Q: What is the starting design, and how does it sit on its target?

A: It is a 120-residue nanobody paired with a predicted transcriptional regulator from Coprococcus catus, possibly just one domain of it. The models give it no reliable placement. All structures and binding effects here are computed estimates, untested by experiment.

Q: These are the sequences, each numbered sequentially.

Target: MDHSESPIILRLKKATTELLLLSLLDEEDMYGYQLASEIKQRSHELCACKETSLYPILNRLLEKDLVSTSNVVTEKKKIRVYYHLSKTGKEYYEDMKKNYAAYITTVNNFLKLEV

Starting nanobody: EVQLVESGGGLVQPGGSLRLSCAASGFTFSSRIMAWFRQAPGKEREFVAESDPGGSPDYGASVVGRFTMSRDDSKNTVYLQMNSLRAEDTAVYYCAATVARRGGALDAYWGQGTLVTVSS

Structure prediction before any mutation:
Amino acid sequence: MDHSESPIILRLKKATTELLLLSLLDEEDMYGYQLASEIKQRSHELCACKETSLYPILNRLLEKDLVSTSNVVTEKKKIRVYYHLSKTGKEYYEDMKKNYAAYITTVNNFLKLEV
Amino acid sequence: EVQLVESGGGLVQPGGSLRLSCAASGFTFSSRIMAWFRQAPGKEREFVAESDPGGSPDYGASVVGRFTMSRDDSKNTVYLQMNSLRAEDTAVYYCAATVARRGGALDAYWGQGTLVTVSS
Repeated sequence: MDHSESPIILRLKKATTELLLLSLLDEEDMYGYQLASEIKQRSHELCACKETSLYPILNRLLEKDLVSTSNVVTEKKKIRVYYHLSKTGKEYYEDMKKNYAAYITTVNNFLKLEV
Repeated sequence: EVQLVESGGGLVQPGGSLRLSCAASGFTFSSRIMAWFRQAPGKEREFVAESDPGGSPDYGASVVGRFTMSRDDSKNTVYLQMNSLRAEDTAVYYCAATVARRGGALDAYWGQGTLVTVSS
């Protein structure tokens, strides 16, 4: 049992990881390890999660055509799966980002947080 | 803006060694696949080495066993240690930060290159 995080942080990570993935893919195409590493680095580890936990989220995005994949064969014949934010995915991301901003502003005001 | 600046090239005798460096900026270095390529006069650019962030480097057949690639994430720098140099290693050596394109085609940000000349 992992006791390293408060329950609210864990719940928030589950609720927001998709949005973080979309924000990264809005910048450039990335593969799974890269996505996990970027989340860890940019959040100063607060939002870090295992690469394996990202694949269910990425698969749901694929099923909805919000992202697509390409297989890049390296010089040594290794295959890397890169994810790409589709046009529909970009529209979805912008809408979700807007809704998130409104929701969080409301919650912060309700809780009387100065952030 | 992405910038890659190679250094460490020069003239060296056969059997000698050189260490190349590539200082990177403008992107998250620690999660980037970095590579070295080289281009000899009149030839196409040739793969030399590639370093995944978490894995062992891969090498081209012509340099395996002689060249060692490493990276230092704290300095945003990759290195290429070249040992047992031969005349056929003479080339401009380029650092690359890889970018995947739709459809599986590989692309990269490239440095300006550093010349290595192996000659008596």

What does the swap Asp52→Asn do in the nanobody's CDR2?

A: With the pose unsettled, Asp52 has no assignable contacts. The candidate ranks about level with the start, which remains the baseline. Asn52 hydrogen-bonds to target Arg80, suggesting that a neutral polar group can serve here.

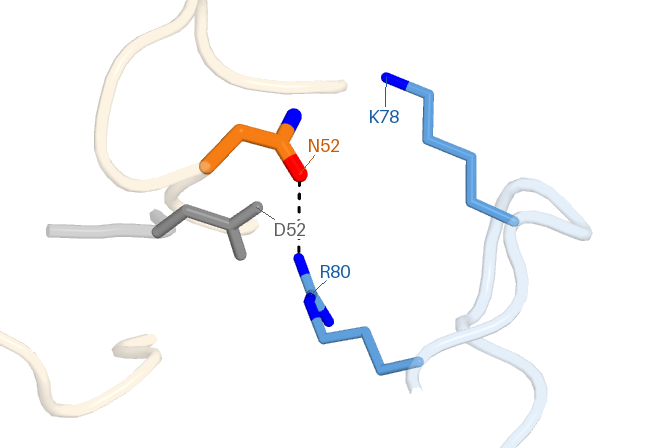
Asp52→Asn near target Lys78 and Arg80, with the old side chain gray, the new one orange and target residues blue. The close-ups each come from a single predicted structure, whose polar contacts are dashed; the text goes by what most predictions agree on, which may be fewer bonds.

Q: What about Ser31→His in CDR1?

A: Ser31 has no established partner either. The candidate is predicted to bind worse and its placement stays uncertain, so contacts offer no explanation.

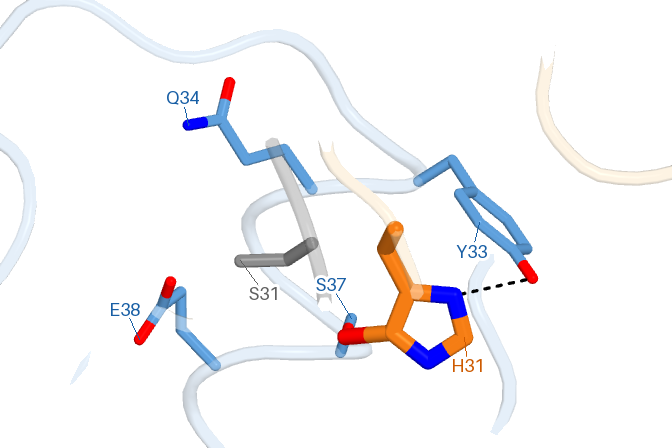
Ser31→His with target Tyr33, Gln34, Ser37 and Glu38.

Q: And Arg32→Gly, next along CDR1?

A: Arg32's contacts are unknown at this point. The modelled interaction gets weaker, with no dependable pose. Glycine removes a positive charge and loosens the backbone, and either might matter.

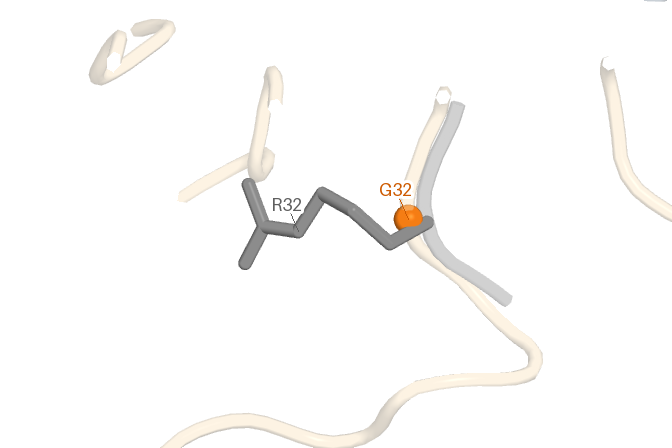
Arg32→Gly, with the old binder overlaid on the new pose and no target residue close enough to draw.

Q: How does Arg32→Tyr fare together with Glu50→Trp in CDR2?

A: Neither original residue has a defined contact. This is a poorer predicted binder, still without a settled position. Both swaps trade charge for aromatic bulk, and their effects cannot be separated.

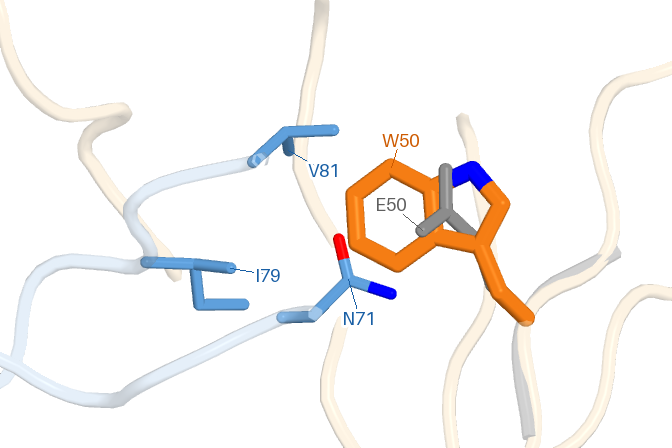
Glu50→Trp with target Asn71, Ile79 and Val81, the old binder overlaid on the new pose.

Q: What if Arg32→Ser comes with Gly103→Gln in CDR3?

A: Gly103, like Arg32, has no known partner. The candidate ranks lower and remains poorly placed. Losing the arginine may contribute, but so may the glutamine.

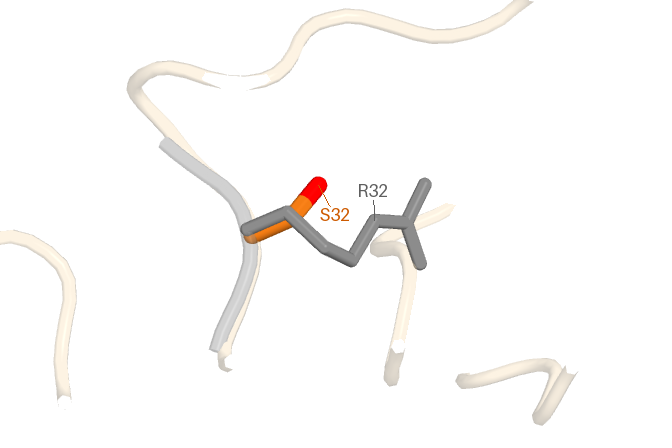
Arg32→Ser, with the old binder overlaid on the new pose and no target residue within drawing range.

Q: And Ser31→Thr with Arg32→Gly?

A: These start from the same undefined contacts. The pair is predicted to bind worse, and no clear pose emerges. Arg32→Gly ranks lower by itself too, so threonine does not rescue it.

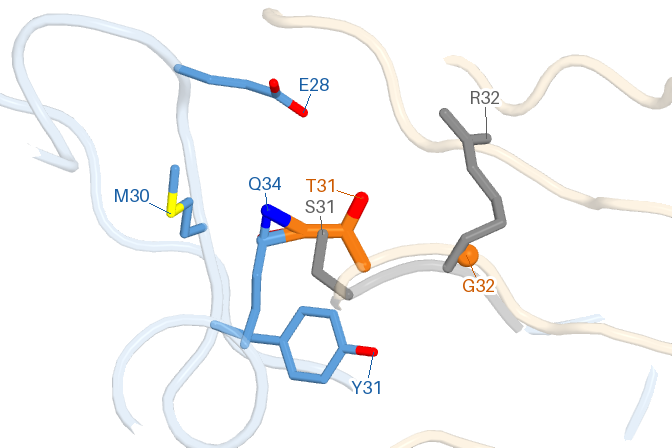
Ser31→Thr and Arg32→Gly with target Glu28, Met30, Tyr31 and Gln34, the old binder overlaid on the new pose.

Q: What does Glu50→Arg do alone?

A: It reverses the charge of a residue with no assigned partner. The modelled interaction gets weaker. The placement is too uncertain to tell whether charge or length is responsible, and the start is still the baseline.

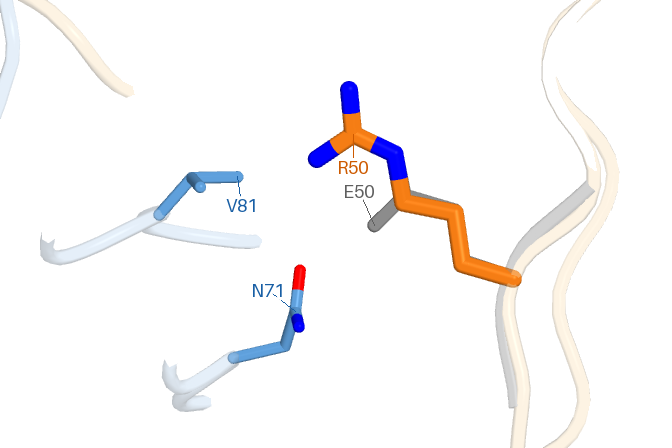
Glu50→Arg with target Asn71 and Val81, the old binder overlaid on the new pose.

Q: What about Gly54→Glu in CDR2?

A: Gly54 has no side chain and no established contact. The candidate ranks higher and becomes the baseline, now with a defined pose. Glu54 lies against Tyr33 in a target helix. That packing may help position the loop, apparently outweighing the like charge of target Glu51 nearby.

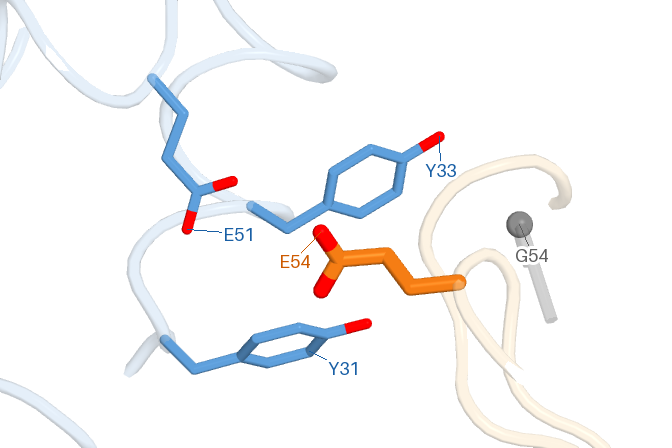
Gly54→Glu with target Tyr31, Tyr33 and Glu51.

Q: With Glu54 in place, how does Ile33→Ser fare in CDR1?

A: The binder's Ile33 rests against target Tyr31 and Arg80. The candidate is predicted to bind far worse, and the pose becomes unreliable. A small, polar serine probably cannot replace the nonpolar surface that isoleucine offers the tyrosine ring and the arginine's stem.

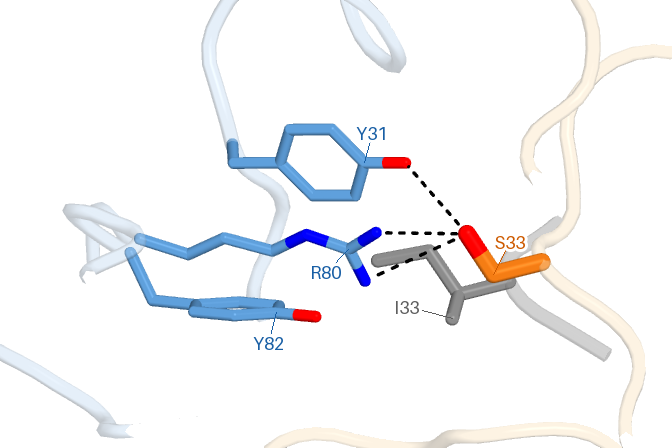
Ile33→Ser with target Tyr31, Arg80 and Tyr82.

Q: And Asp52→Glu?

A: In this baseline, Asp52 forms a salt bridge with Arg80 on a target strand. The candidate ranks lower and loses its clear placement. Since the charge is unchanged and the similarly sized asparagine is tolerated in the starting design, the extra length is the likely problem.

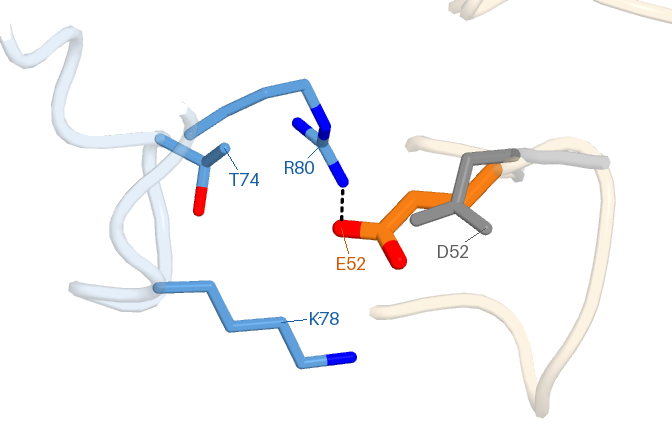
Asp52→Glu with target Thr74, Lys78 and Arg80.

Q: What happens with Arg32→His plus Asp52→Lys?

A: Both originals make salt bridges, Arg32 with target Glu28 and Asp52 with target Arg80. The result is a much poorer predicted binder with no trustworthy pose. Histidine is shorter than arginine and mostly neutral, while lysine would bring positive charge toward Arg80. Either could account for the drop.

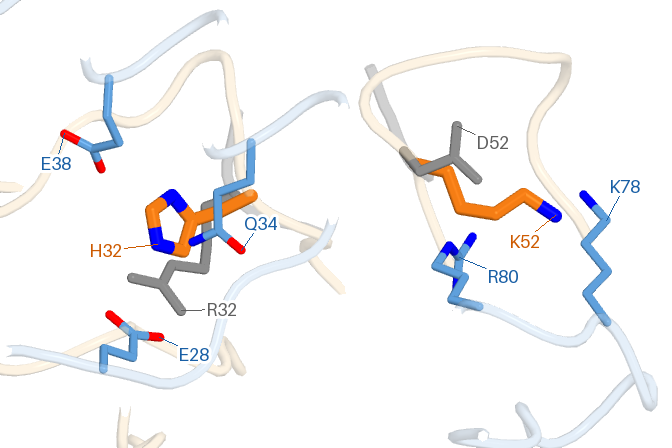
Arg32→His and Asp52→Lys with target Glu28, Gln34, Glu38, Lys78 and Arg80, the variant overlaid on the earlier design's pose.

Q: What about Thr98→Leu in CDR3?

A: Thr98 makes no consistent contact with the target. The modelled interaction gets stronger, and Leu98 joins Glu54 in the baseline. The leucine only grazes target Thr74, but the binder's Glu50 now hydrogen-bonds to that threonine and its Leu106 packs against it. Framework Phe37 also meets target Glu75. The benefit therefore looks indirect, perhaps from seating the neighboring side chains.

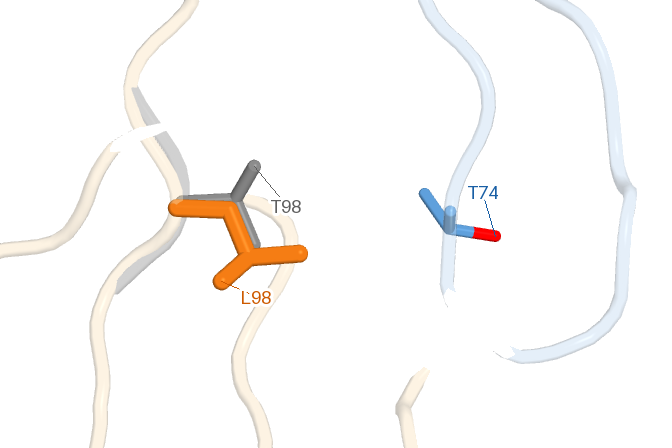
Thr98→Leu with target Thr74.

Q: And Arg101→His, further along CDR3?

A: Arg101 only brushes target Asp29. The candidate is predicted to bind much worse, so Arg101 stays. His101 brushes the same residue. Elsewhere, binder Leu106 loses its packing on target Thr74, while binder Ser30 gains a hydrogen bond to target Ser37 and Glu54 a salt bridge to target Arg80. These mixed changes do not explain so large a drop.

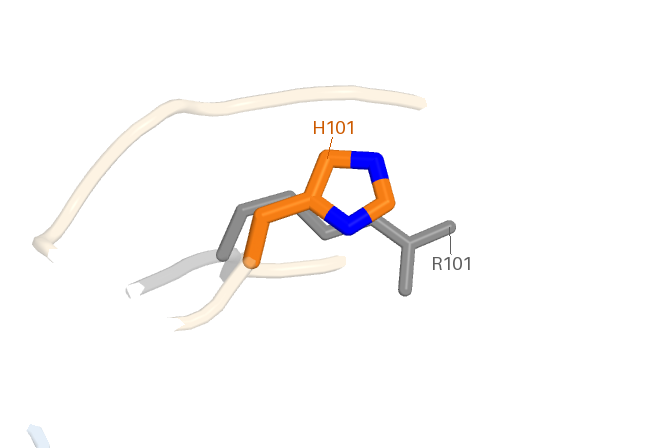
Arg101→His, with no target residue near enough to draw.

Q: How do Asp52→Ser and Tyr59→Asp fare together in CDR2?

A: Asp52 now has salt bridges to target Lys78 and Arg80, and Tyr59 has a backbone hydrogen bond with target Lys76. The candidate ranks far higher, and both swaps enter the baseline.

Ser52 hydrogen-bonds to Arg80, while Asp59 makes only glancing contact with Lys76, against which binder Glu50 now packs. The binder's Ser31 leaves target Tyr31, Tyr33 and Gln34 to hydrogen-bond with target Ser37 and pack on Glu38. A smaller residue at 52 may let the loops settle differently, and Asp59 may suit the nearby lysine's charge, but neither swap can be credited alone.

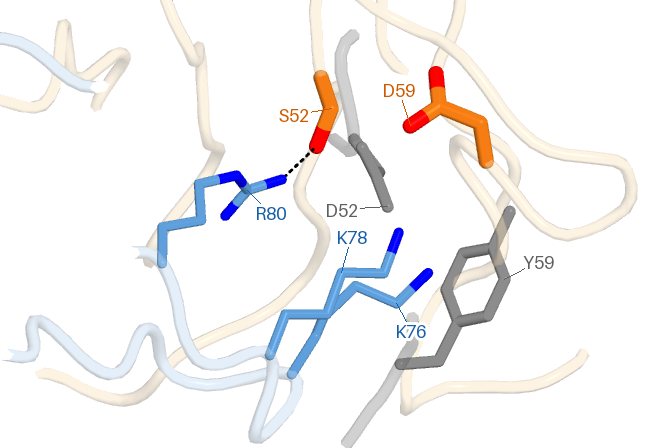
Asp52→Ser and Tyr59→Asp with target Lys76, Lys78 and Arg80.

Q: What does the reversal Glu54→Gly do in this setting?

A: Here Glu54 packs on target Tyr31 and Tyr33, hydrogen-bonds to that Tyr31 and forms a salt bridge with Arg80. The modelled interaction gets far weaker. Gly54 holds no lasting contact, and binder Ser31 slips from target Ser37 and Glu38 back to its earlier partners. The glutamate seems both to anchor CDR2 and to help position CDR1.

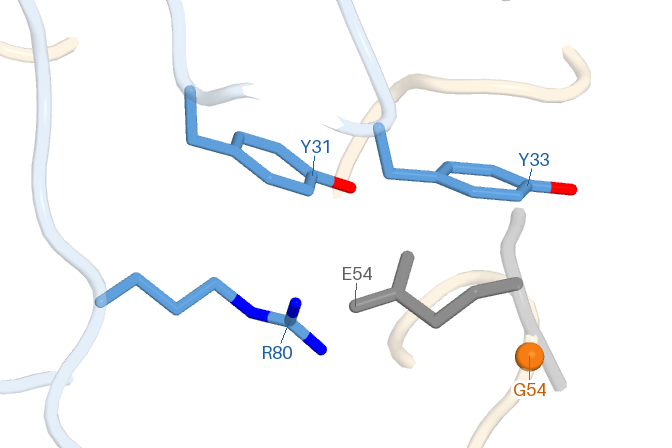
Glu54→Gly with target Tyr31, Tyr33 and Arg80.

Q: Back on the baseline, what about Ser31→Asp?

A: The binder's Ser31 hydrogen-bonds to target Ser37 and lies against Glu38. This candidate is a far poorer predicted binder, with no reliable pose. A carboxylate beside Glu38 would probably be repelled.

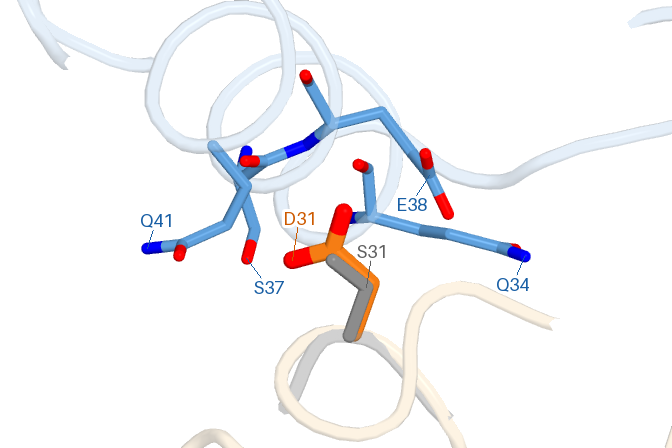
Ser31→Asp with target Gln34, Ser37, Glu38 and Gln41, the variant overlaid on the earlier design's pose.

Q: And Ser31→Thr by itself?

A: It replaces the same serine, next to target Ser37 and Glu38. The candidate ranks lower. Thr31 packs on both residues but hydrogen-bonds to Glu38 instead of Ser37, and binder Asp58 gains a salt bridge with target Lys76. The contacts give no clear reason for the loss, though a preference for a small residue would fit the histidine and aspartate results too.

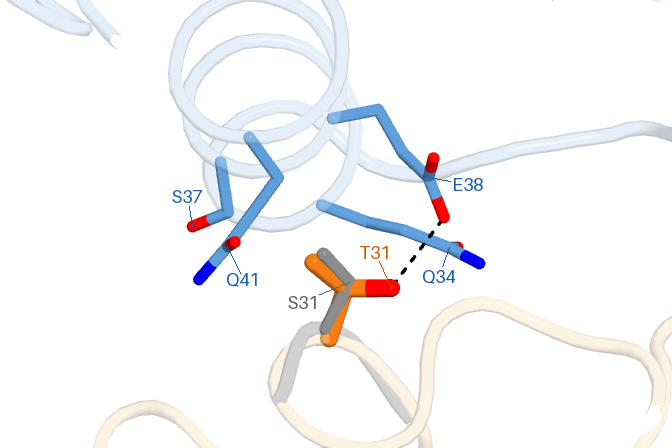
Ser31→Thr with target Gln34, Ser37, Glu38 and Gln41.

Q: What about Ile33→Val with Glu54→Gly?

A: Both originals contact target Tyr31 and Arg80, and Glu54 also packs on target Tyr33. The pair is predicted to bind far worse. Val33 only skims Tyr31 and Arg80, and Gly54 hardly reaches Tyr33. Binder Ser31 trades target Ser37 and Glu38 for Gln34, and binder Val99 comes off target Glu28. Glu54→Gly alone causes a large drop, so valine's share is unknown.

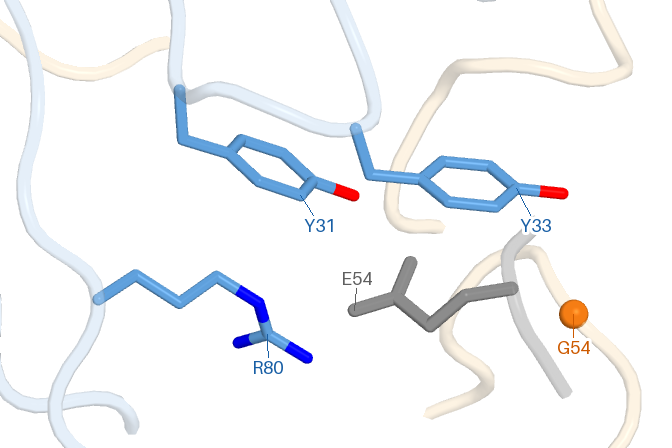
Glu54→Gly with target Tyr31, Tyr33 and Arg80.

Q: Which design is best overall?

A: The one carrying Asp52→Ser, Gly54→Glu, Tyr59→Asp and Thr98→Leu. It is a far better predicted binder than the start, and its interface is modelled with confidence.

Final nanobody: EVQLVESGGGLVQPGGSLRLSCAASGFTFSSRIMAWFRQAPGKEREFVAESSPEGSPDDGASVVGRFTMSRDDSKNTVYLQMNSLRAEDTAVYYCAALVARRGGALDAYWGQGTLVTVSS

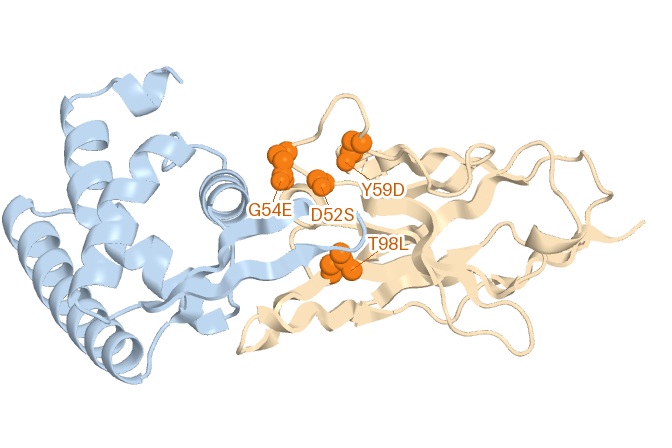
The whole final complex, target pale blue and binder pale orange, with side chains that differ from the start as orange spheres.

Q: What does this target want from a binder?

A: The predictions favor close engagement of the target's Tyr31, Tyr33 and Arg80. On the binder, that means glutamate at 54, long enough to pack on the rings and pair with the arginine, and nonpolar bulk at 33, supplied by isoleucine. Position 52 suits a short polar side chain that hydrogen-bonds to Arg80. The best design has serine there, though only in combination with Asp59.

Along the target's helix, the models favor a small, neutral serine at binder position 31, facing Ser37 and Glu38. Binder Arg32 provides the opposite charge to target Glu28. Around target Thr74 and Lys76, they favor keeping binder Glu50, with Leu98 apparently helping it and Leu106 reach Thr74. Binder Thr28, Phe47, Pro53, Asp58, Val99 and Ala100 also make contact, but no swap probes them.

The predictions argue against glycine at binder position 54, serine at 33, a long side chain at 52, an acidic or larger residue at 31, and arginine at 50. They also favor leaving Arg32 and Arg101 in place, even though Arg101 scarcely meets the target.